User: How does an antibody grip a largely helical surface where greasy and aromatic side chains lie among charged ones? It has to cover the former while giving the latter partners or water. My target is an aminopeptidase from Photobacterium, possibly a single domain, and my binder is an Fv.

Target: MTAASETHFGVRELDNEQGCLHLQTPDFDYDSFADVAQALVTVLGASVVEKEANADLHIWLIDFEGCRMMLKGEHYSAAMWLELLSRDDSDTLAFLASWLNKLTQ

Starting Fv: VH: QVQLVQSGAEVKKPGASVKVSCKGSGYFSLVDYIHWVRQAPGQRLEWIGEIYLPLLQFKYNQKFKGRVTLTVDISASTAYMELSSLRSEDTAVYYCARSTPRVPLDIWGQGTLVTVSS VL: DVVMTQSPLSLPVTPGEPASISCRSSQSLLDQYGYQYLNWYLQKPGQSPQLLIYGASNRASGVPDRFSGSGSGTDFTLKISRVEAEDVGVYYCMQDFQVPLTFGQGTKVEIK

Predicted starting complex, target first:
């Protein structure tokens, strides 16, 4: 029961050129994004700085180890990704891909 | 700043158990992993296991399978390592150490000497 | 288990001179995203280990810039550009690519 009840996050694709880490997540819609996103933030040991939403997109500003980035969700496709605020932080995104892949195996 | 303070030295007989505590002070919420590592006299460091606190996920070195139990009391900011069926070769200094996701084992407790002798 | 092999095991040094320690792993520590799961620790006499280098080449907070790490895959090096007396102790490489986490044998650095 224990391992099977964990939320399943993974790496779909690391796009270094765009500064985006596309995630594998549980399905979500506009209303359930917040639950999935909060679960991800917990898995990452990150914190939420600010939350914003419009009709098409959720955007949370999060802080991971002092690095701020956007956690975005598009509910039509159930796509979720991390997006850098600064290209100076590209090593952090690559690390997150590595670590998330290891953690969820 | 996080500091890890361990319980005091223990002297045990073969076959007994020992439970070492590791209390975090300061910002324990900045601790993602608690690891346990031991060092027998004159030997290399040997990893025992870890707890990933956000998920309460436990991993163990299979060398200790069935003899080691890791637990944590979040409200007390304290991690525990219990080693049972002690043998003389378990005589070692036992350390706890924390990691963040990126920075492994960067803060260590002071160590706890466990001596197993007849 | 990933076997970590250090050389030399004993390294007498003269203060002011450079020092170099090698670590080899039994399998690659490089993942598909470019991260290298190799770390360096110093255990000074009578003390707990302290982190020097993580991710092969990143200095931990408070570590002097005379310490540097390099290498890739299975072969890694720790360098001290100018050894100081306070640098004596046993140096360990460690991999956190997979469990169990494993340490090298240690390299004892001492003033000759």
């Amino acid at each position: 029961m224990t391992a099977a009840s964990e939320t399943h996050f993974g790496v779909r694709e690391l796009d270094n050129e765009q500064g985006c880490l596309h995630l594998q997540t549980p399905d979500f819609d506009y209303d359930s994004f917040a639950d999935v996103a909060q679960a991800l933030v917990t898995v990452l040991g990150a914190s939420v700085v600010e939350k914003e939403a419009n009709a098409d997109l959720h955007i949370w500003l999060i802080d991971f180890e002092g690095c701020r980035m956007m956690l975005k969700g598009e509910h039509y496709s159930a796509a979720m990704w991390l997006e850098l605020l600064s290209r100076d932080d590209s090593d952090t995104l690559a690390f997150l891909a590595s670590w998330l892949n290891k953690l969820t195996q | 700043q996080v500091q890890l303070v361990q319980s005091g030295a223990e002297v045990k007989k073969p076959g007994a158990s020992v439970k070492v505590s590791c209390k975090g002070s300061g910002y324990f919420s900045l601790v993602d992993y608690i690891h346990w590592v031991r060092q027998a006299p004159g030997q290399r460091l040997e990893w025992i296991g870890e707890i990933y606190l956000p998920l309460l996920q436990f991993k163990y070195n299979q060398k200790f399978k069935g003899r080691v139990t890791l637990t944590v009391d979040i409200s007390a900011s304290t991690a525990y390592m219990e080693l049972s069926s002690l043998r003389s070769e378990d005589t070692a200094v036992y350390y706890c150490a924390r990691s963040t996701p990126r920075v492994p084992l960067d803060i260590w407790g002071q160590g706890t000497l466990v001596t197993v002798s007849s | 288990d990933v076997v970590m092999t250090q050389s030399p095991l004993s390294l007498p040094v003269t203060p002011g001179e450079p020092a170099s320690i090698s670590c080899r792993s039994s399998q690659s520590l490089l993942d598909q995203y470019g991260y290298q799961y190799l770390n360096w620790y110093l255990q000074k006499p009578g003390q707990s280990p302290q982190l020097l280098i993580y991710g092969a080449s990143n200095r931990a907070s408070g570590v002097p810039d005379r310490f540097s790490g390099s290498g890739s895959g299975t072969d890694f090096t720790l360098k001290i550009s100018r050894v100081e007396a306070e640098d004596v102790g046993v140096y360990y490489c460690m991999q956190d690519f997979q469990v169990p986490l494993t340490f090298g044998q240690g390299t004892k650095v001492e003033i000759k």

Expert: Every structure here is computed, and every verdict on binding comes from a prediction, not a measurement. HC and LC mark the binder's heavy and light chains, each numbered sequentially, and residues without either label are the target's. Each mutant is built on and compared with the incumbent, the best design so far.

User: What comes of glutamate in place of LC Tyr33 and leucine in place of LC Tyr37, both in CDR-L1?

Expert: Predicted affinity holds about level. LC Tyr33 lies against target Val11, Leu14, Ala97, Ser98 and Asn101, while glutamate reaches only Ala97 and Ser98. Leucine still meets Lys102. HC Arg102 loses its salt bridge to Glu65, but new CDR-H2 contacts with Thr42 and Gly45 may compensate.

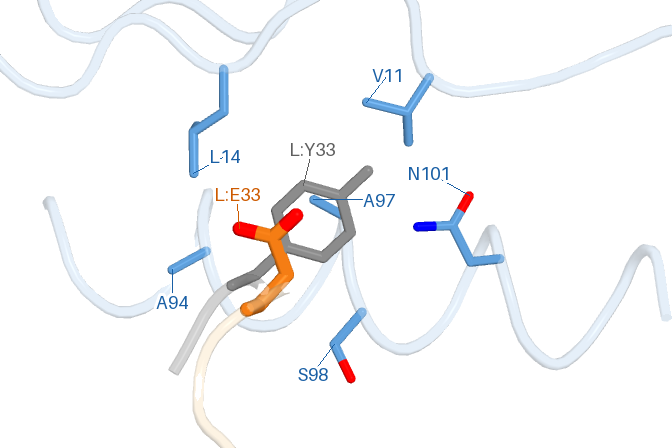
Glutamate in place of LC Tyr33 near Ala97 and Ser98, with the old side chain gray, the new one orange and target residues blue. Only one of the repeated predictions is pictured each time, with dashes for its possible hydrogen bonds; the text follows the consensus of the predictions, so the two can differ.

User: And phenylalanine in place of HC Leu55, valine in place of LC Tyr33 and glutamine in place of LC Phe97?

Expert: Predicted affinity decreases sharply. In the incumbent, HC Leu55 grazes Val43 and the LC Phe97 backbone hydrogen-bonds to Lys102. The mutant has no reliable modelled arrangement, so contacts cannot identify the cause.

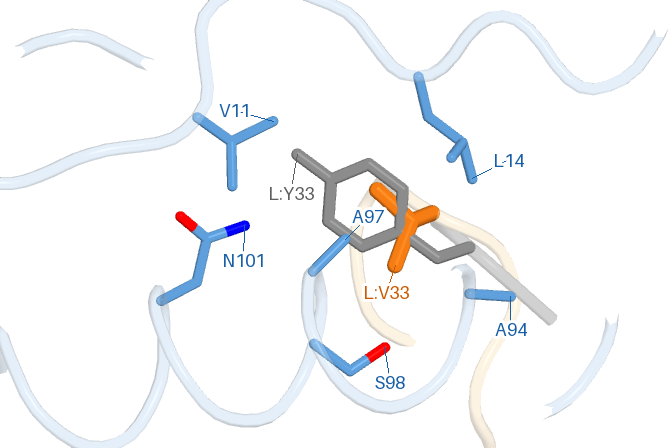
Valine in place of LC Tyr33, with target Val11, Leu14 and Ala94.

User: Suppose valine in place of LC Tyr33 comes with glutamine in place of LC Asp31?

Expert: There is little change in predicted affinity. Glutamine keeps the hydrogen bond to Ser98, LC Tyr37 also bonds there, and valine touches only Ala94. Valine alone therefore seems unlikely to explain the previous drop.

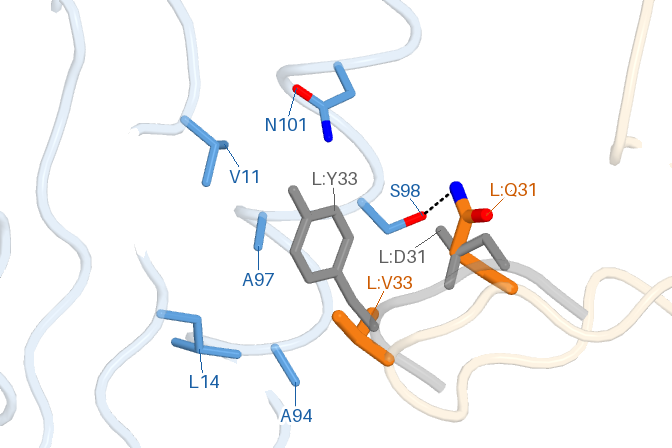
Valine in place of LC Tyr33 and glutamine in place of LC Asp31, with target Ala94 and Ser98.

User: What about arginine in place of HC Thr100 and phenylalanine in place of LC Tyr33?

Expert: Predicted affinity stays about the same. In CDR-H3, arginine rests against Glu65 where threonine makes a hydrogen bond. Phenylalanine covers the same patch as tyrosine, suggesting that this hydroxyl adds little.

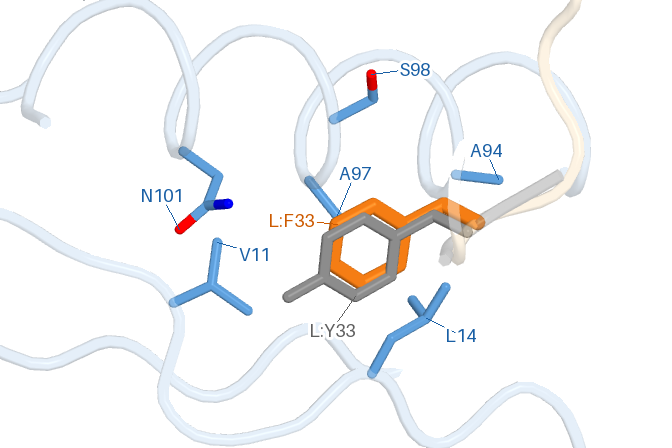
Phenylalanine in place of LC Tyr33, with target Val11, Leu14 and Asn101.

User: Asparagine in place of HC Pro101, with arginine in place of LC Tyr33?

Expert: This brings a large decrease in predicted affinity. The CDR-H3 proline nestles among Phe64, Glu65, Phe95 and Trp99, a mostly aromatic setting that may suit a polar amide poorly. The mutant cannot be placed with confidence, however, and arginine may share the blame.

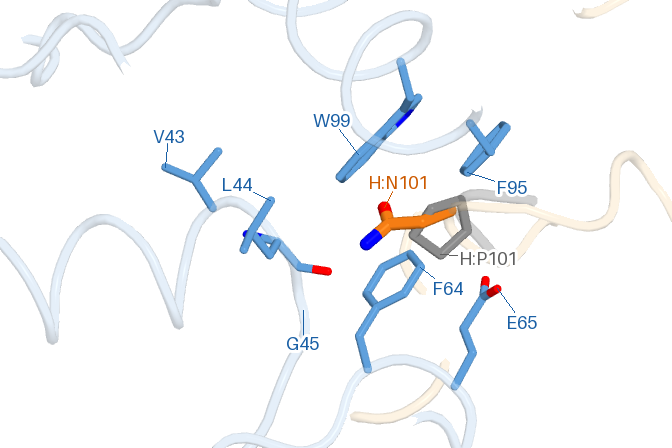
Asparagine in place of HC Pro101, laid onto the earlier design's pose, with target Phe64, Phe95 and Trp99.

User: How about phenylalanine in place of HC Tyr33, glycine in place of LC Asp31 and aspartate in place of LC Tyr33?

Expert: Predicted affinity decreases. Phenylalanine touches Trp99 but cannot keep tyrosine's hydrogen bond to it. Glycine lets go of Ser98, although the new aspartate bonds there, and LC Tyr35 leaves Phe95. Any of these losses could contribute.

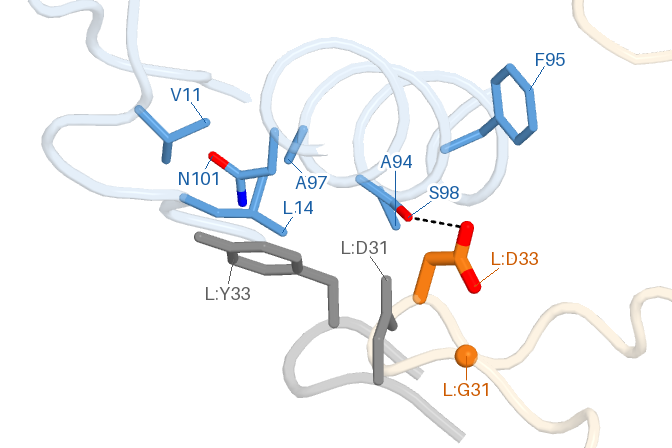
Aspartate in place of LC Tyr33 and glycine in place of LC Asp31, with target Ala94, Phe95 and Ser98.

User: And phenylalanine in place of both HC Tyr52 and LC Tyr33?

Expert: Predicted affinity hardly moves. In CDR-H2, HC Phe52 gives up a hydrogen bond to the Val43 backbone but stays against Trp99 and Leu103. The LC ring keeps its contacts too, so both hydroxyls look dispensable.

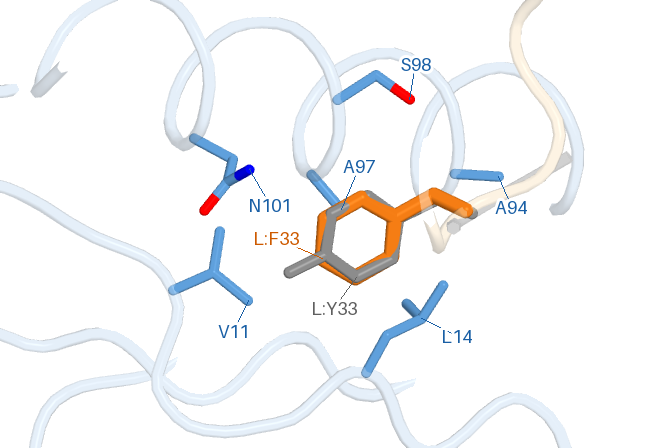
Phenylalanine in place of LC Tyr33, with target Leu14, Ala97 and Ser98.

User: What if phenylalanine in place of HC Tyr52 is paired with tyrosine in place of LC Leu101?

Expert: Predicted affinity increases, and this mutant becomes the incumbent. HC Phe52 trades the hydrogen bond for nonpolar contact with Val43, alongside Trp99 and Leu103. In CDR-L3, tyrosine reaches Lys102, whereas leucine has no lasting contact. Since the previous mutant also has HC Phe52, the tyrosine plausibly helps, though it is never tested alone.

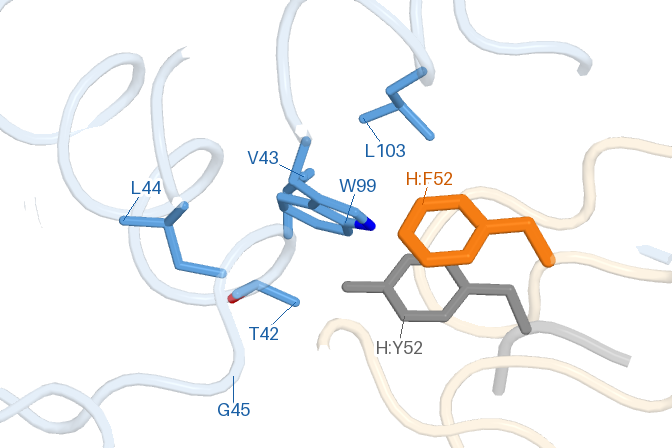
Phenylalanine in place of HC Tyr52, with target Val43, Trp99 and Leu103.

User: From there, alanine in place of HC Pro54 and phenylalanine in place of LC Tyr33?

Expert: Predicted affinity is essentially unchanged, so neither is kept. Alanine skims Thr42 and Val43 just as proline does, and phenylalanine preserves the ring's contacts while adding Val11.

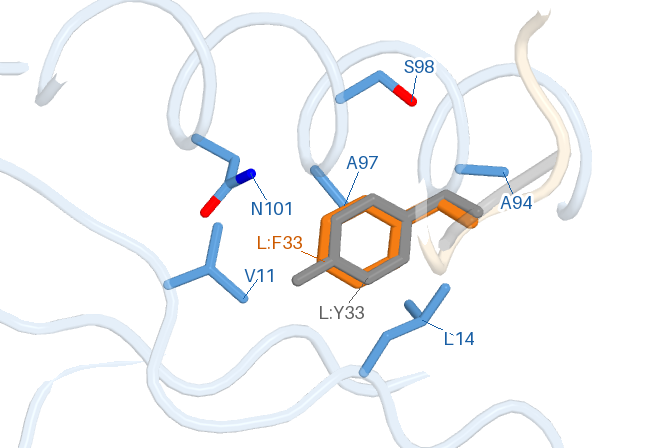
Phenylalanine in place of LC Tyr33, with target Val11, Leu14 and Ala97.

User: What do alanine in place of LC Tyr33 and leucine in place of LC Tyr37 do?

Expert: They decrease predicted affinity. Alanine reaches only Ala94 and Ser98. Leucine loses both tyrosine's hydrogen bond to the Ser98 backbone and its contact with Lys102, which LC Tyr101 also leaves. Thinner coverage of this helix is a likely reason.

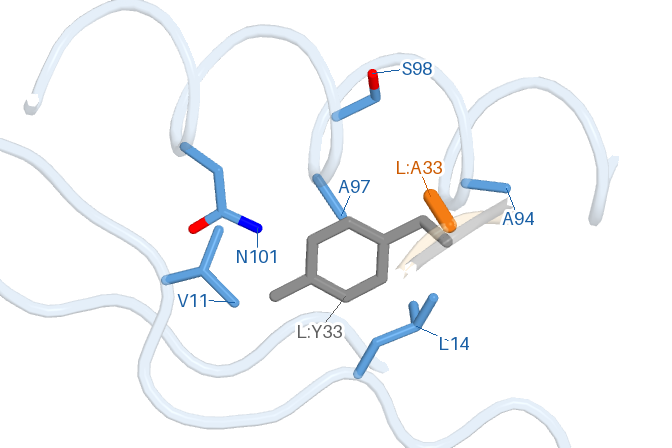
Alanine in place of LC Tyr33, with target Ala94 and Ser98.

User: Take asparagine in place of HC Asp32, tryptophan in place of HC Pro101 and threonine in place of LC Tyr33.

Expert: Predicted affinity decreases steeply, and no trustworthy complex emerges. HC Asp32 has no stable contact to lose, while HC Pro101 sits against Phe95 and Trp99. Tryptophan may be too bulky there, or the loop may need proline's rigidity, but the substitutions cannot be separated.

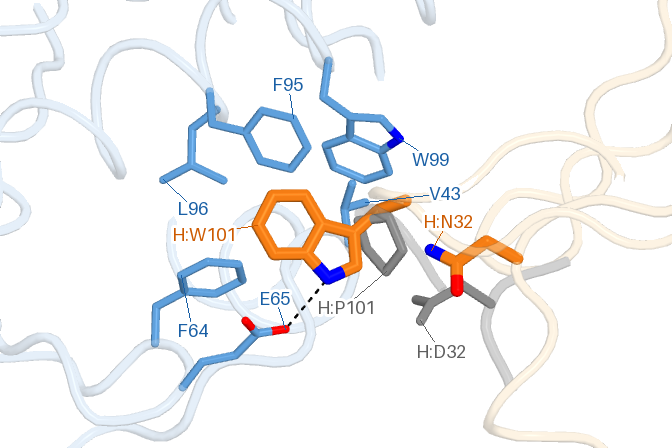
Tryptophan in place of HC Pro101 and asparagine in place of HC Asp32, with target Glu65, Phe95 and Trp99.

User: And valine in place of HC Arg102, leucine in place of LC Tyr33 and glycine in place of LC Asp96?

Expert: Again predicted affinity decreases greatly. The incumbent has salt bridges from HC Arg102 to Glu65 and from LC Asp96 to Lys102, which valine and glycine cannot form. That is a plausible cause, though the mutant's docking is too uncertain to confirm it.

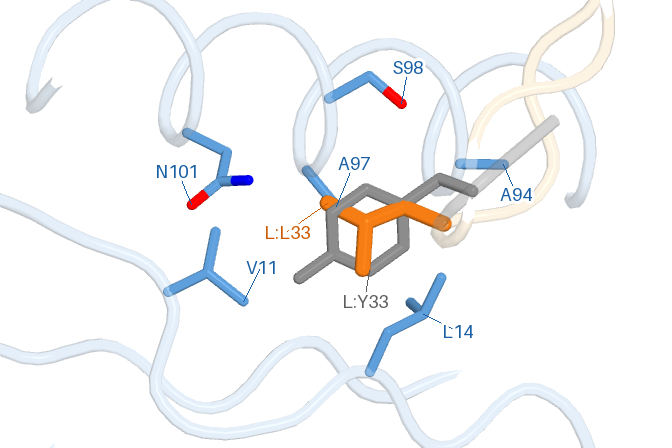
Leucine in place of LC Tyr33, with target Leu14, Ala97 and Asn101.

User: What about threonine in place of HC Tyr33, alanine in place of HC Pro54 and isoleucine in place of HC Phe58?

Expert: Predicted affinity increases, and all three pass into the new incumbent. Their own contacts do not explain it: threonine loses the hydrogen bond to Trp99, alanine only brushes Val43, and isoleucine holds nothing steadily. The benefit may be indirect, since HC Gln57 and HC Lys59 now hydrogen-bond to the backbones of Leu103 and Lys102, respectively.

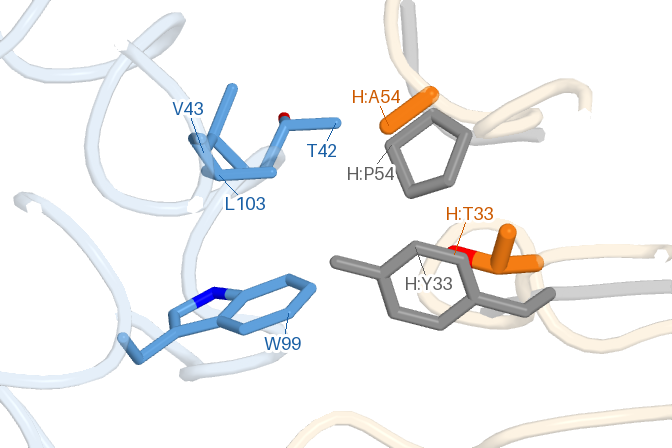
Threonine in place of HC Tyr33 and alanine in place of HC Pro54, with target Val43 and Trp99.

User: Arginine in place of HC Gln57, with histidine in place of HC Arg102?

Expert: The incumbent stays, with predicted affinity about equal. Arginine keeps the bond to the Leu103 backbone. Histidine still lies against Glu65 and Phe95, with a hydrogen bond replacing the salt bridge, so a polar partner may be enough for Glu65.

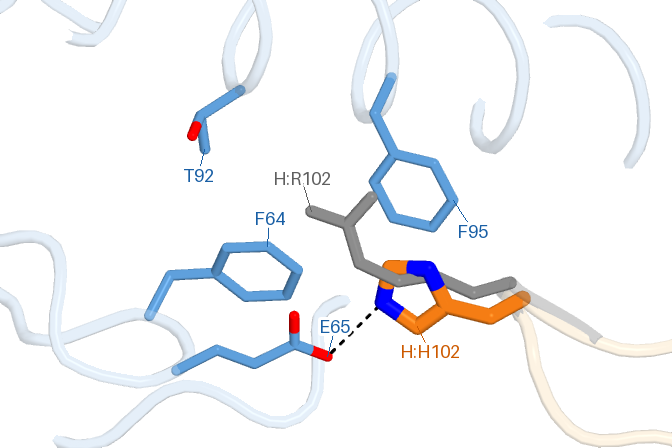
Histidine in place of HC Arg102, with target Glu65 and Phe95.

User: How do phenylalanine in place of HC Val31 and tyrosine in place of HC Leu55 fare?

Expert: The pair increases predicted affinity and is carried forward. In CDR-H1, phenylalanine settles against Gly45, which valine only grazes. HC Leu55 meets just Val43, whereas tyrosine also covers His8 and Leu103 and hydrogen-bonds to the Phe9 backbone. The larger rings appear to widen the interface, though neither is tested alone.

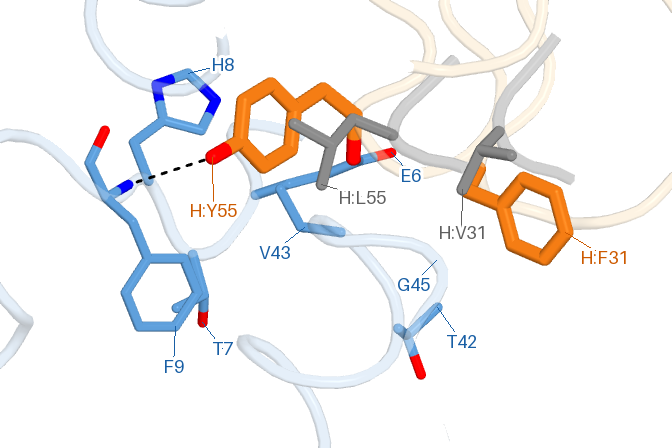
Tyrosine in place of HC Leu55 and phenylalanine in place of HC Val31, with target His8, Phe9, Val43 and Gly45.

User: And asparagine in place of HC Lys59 with threonine in place of LC Tyr37?

Expert: A large decrease in predicted affinity follows. Both shorter side chains lose hold of the target, removing hydrogen bonds to the Lys102 and Ser98 backbones, and HC Gln57 loses its bond to Leu103. Polarity without reach seems insufficient.

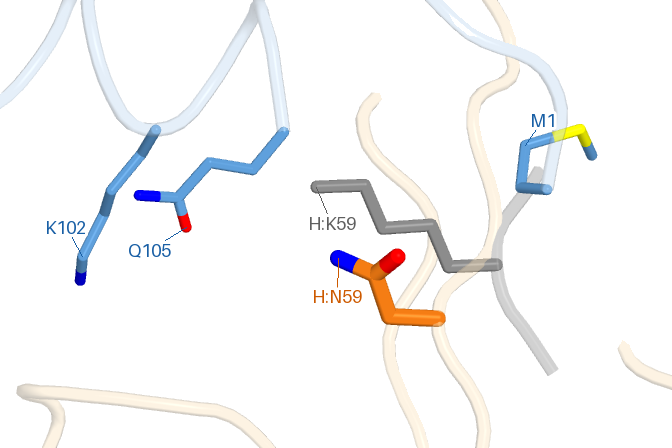
Asparagine in place of HC Lys59, with target Lys102 and Gln105.

User: What about leucine in place of HC Phe52 and tyrosine in place of LC Phe97?

Expert: Predicted affinity decreases sharply. HC Phe52 presses against Val43, Trp99 and Leu103, but leucine scarcely reaches Val43 and Leu103, and HC Tyr55 loses its bond to Phe9. Either ring at LC position 97 merely brushes Gln105, so the lost HC ring is the likelier cause.

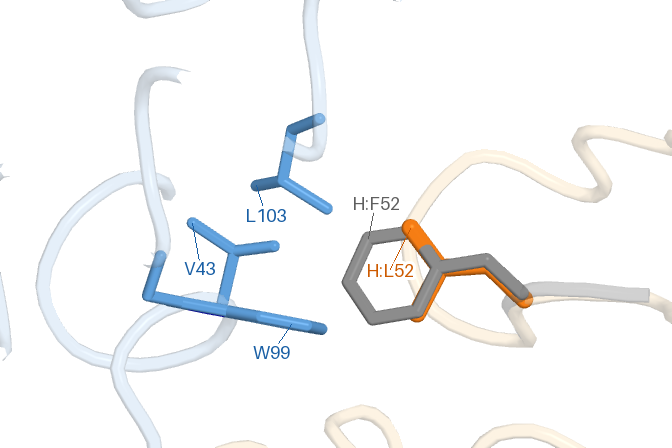
Leucine in place of HC Phe52, with target Val43, Trp99 and Leu103.

User: Which design ranks highest overall?

Expert: The incumbent does, with predicted affinity far above the start and a confidently modelled interface. It carries HC Phe31, HC Thr33, HC Phe52, HC Ala54, HC Tyr55, HC Ile58 and LC Tyr101.

Its sequence: VH: QVQLVQSGAEVKKPGASVKVSCKGSGYFSLFDTIHWVRQAPGQRLEWIGEIFLAYLQIKYNQKFKGRVTLTVDISASTAYMELSSLRSEDTAVYYCARSTPRVPLDIWGQGTLVTVSS VL: DVVMTQSPLSLPVTPGEPASISCRSSQSLLDQYGYQYLNWYLQKPGQSPQLLIYGASNRASGVPDRFSGSGSGTDFTLKISRVEAEDVGVYYCMQDFQVPYTFGQGTKVEIK

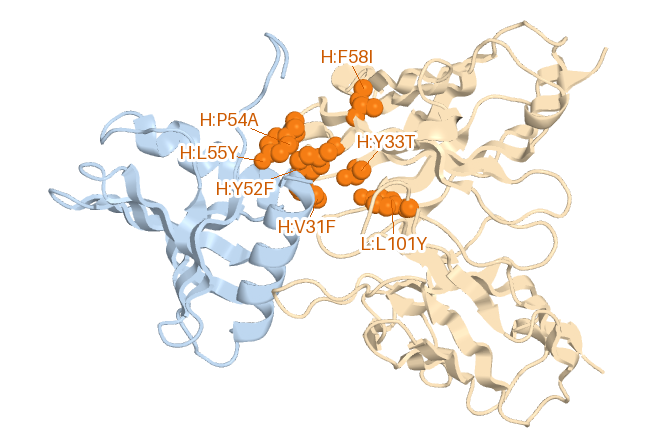
The whole final complex, with the target pale blue, the binder pale orange and side chains that differ from the start as orange spheres.

User: So what does this target want from a binder?

Expert: The predictions favor aromatic cover for its nonpolar surface: HC Phe52 over Val43, Trp99 and Leu103, HC Tyr55 extending to His8 and Phe9, and HC Phe31 on Gly45, with compact HC Pro101 against Trp99. They also favor partners for its charges, with arginine or possibly histidine at HC position 102 for Glu65, and LC Asp96 for Lys102. Long hydrogen-bond donors at HC positions 57 and 59 and LC position 37 reach the helix backbone, while LC Asp31 meets Ser98.

LC position 33 accepts several side chains, and the hydroxyl at HC position 52 appears optional. Judging from combined substitutions, the things to avoid are replacing HC Pro101 with a polar or bulky residue, losing the HC Phe52 ring, removing the partners of Glu65 and Lys102 together, and shortening HC Lys59 along with LC Tyr37.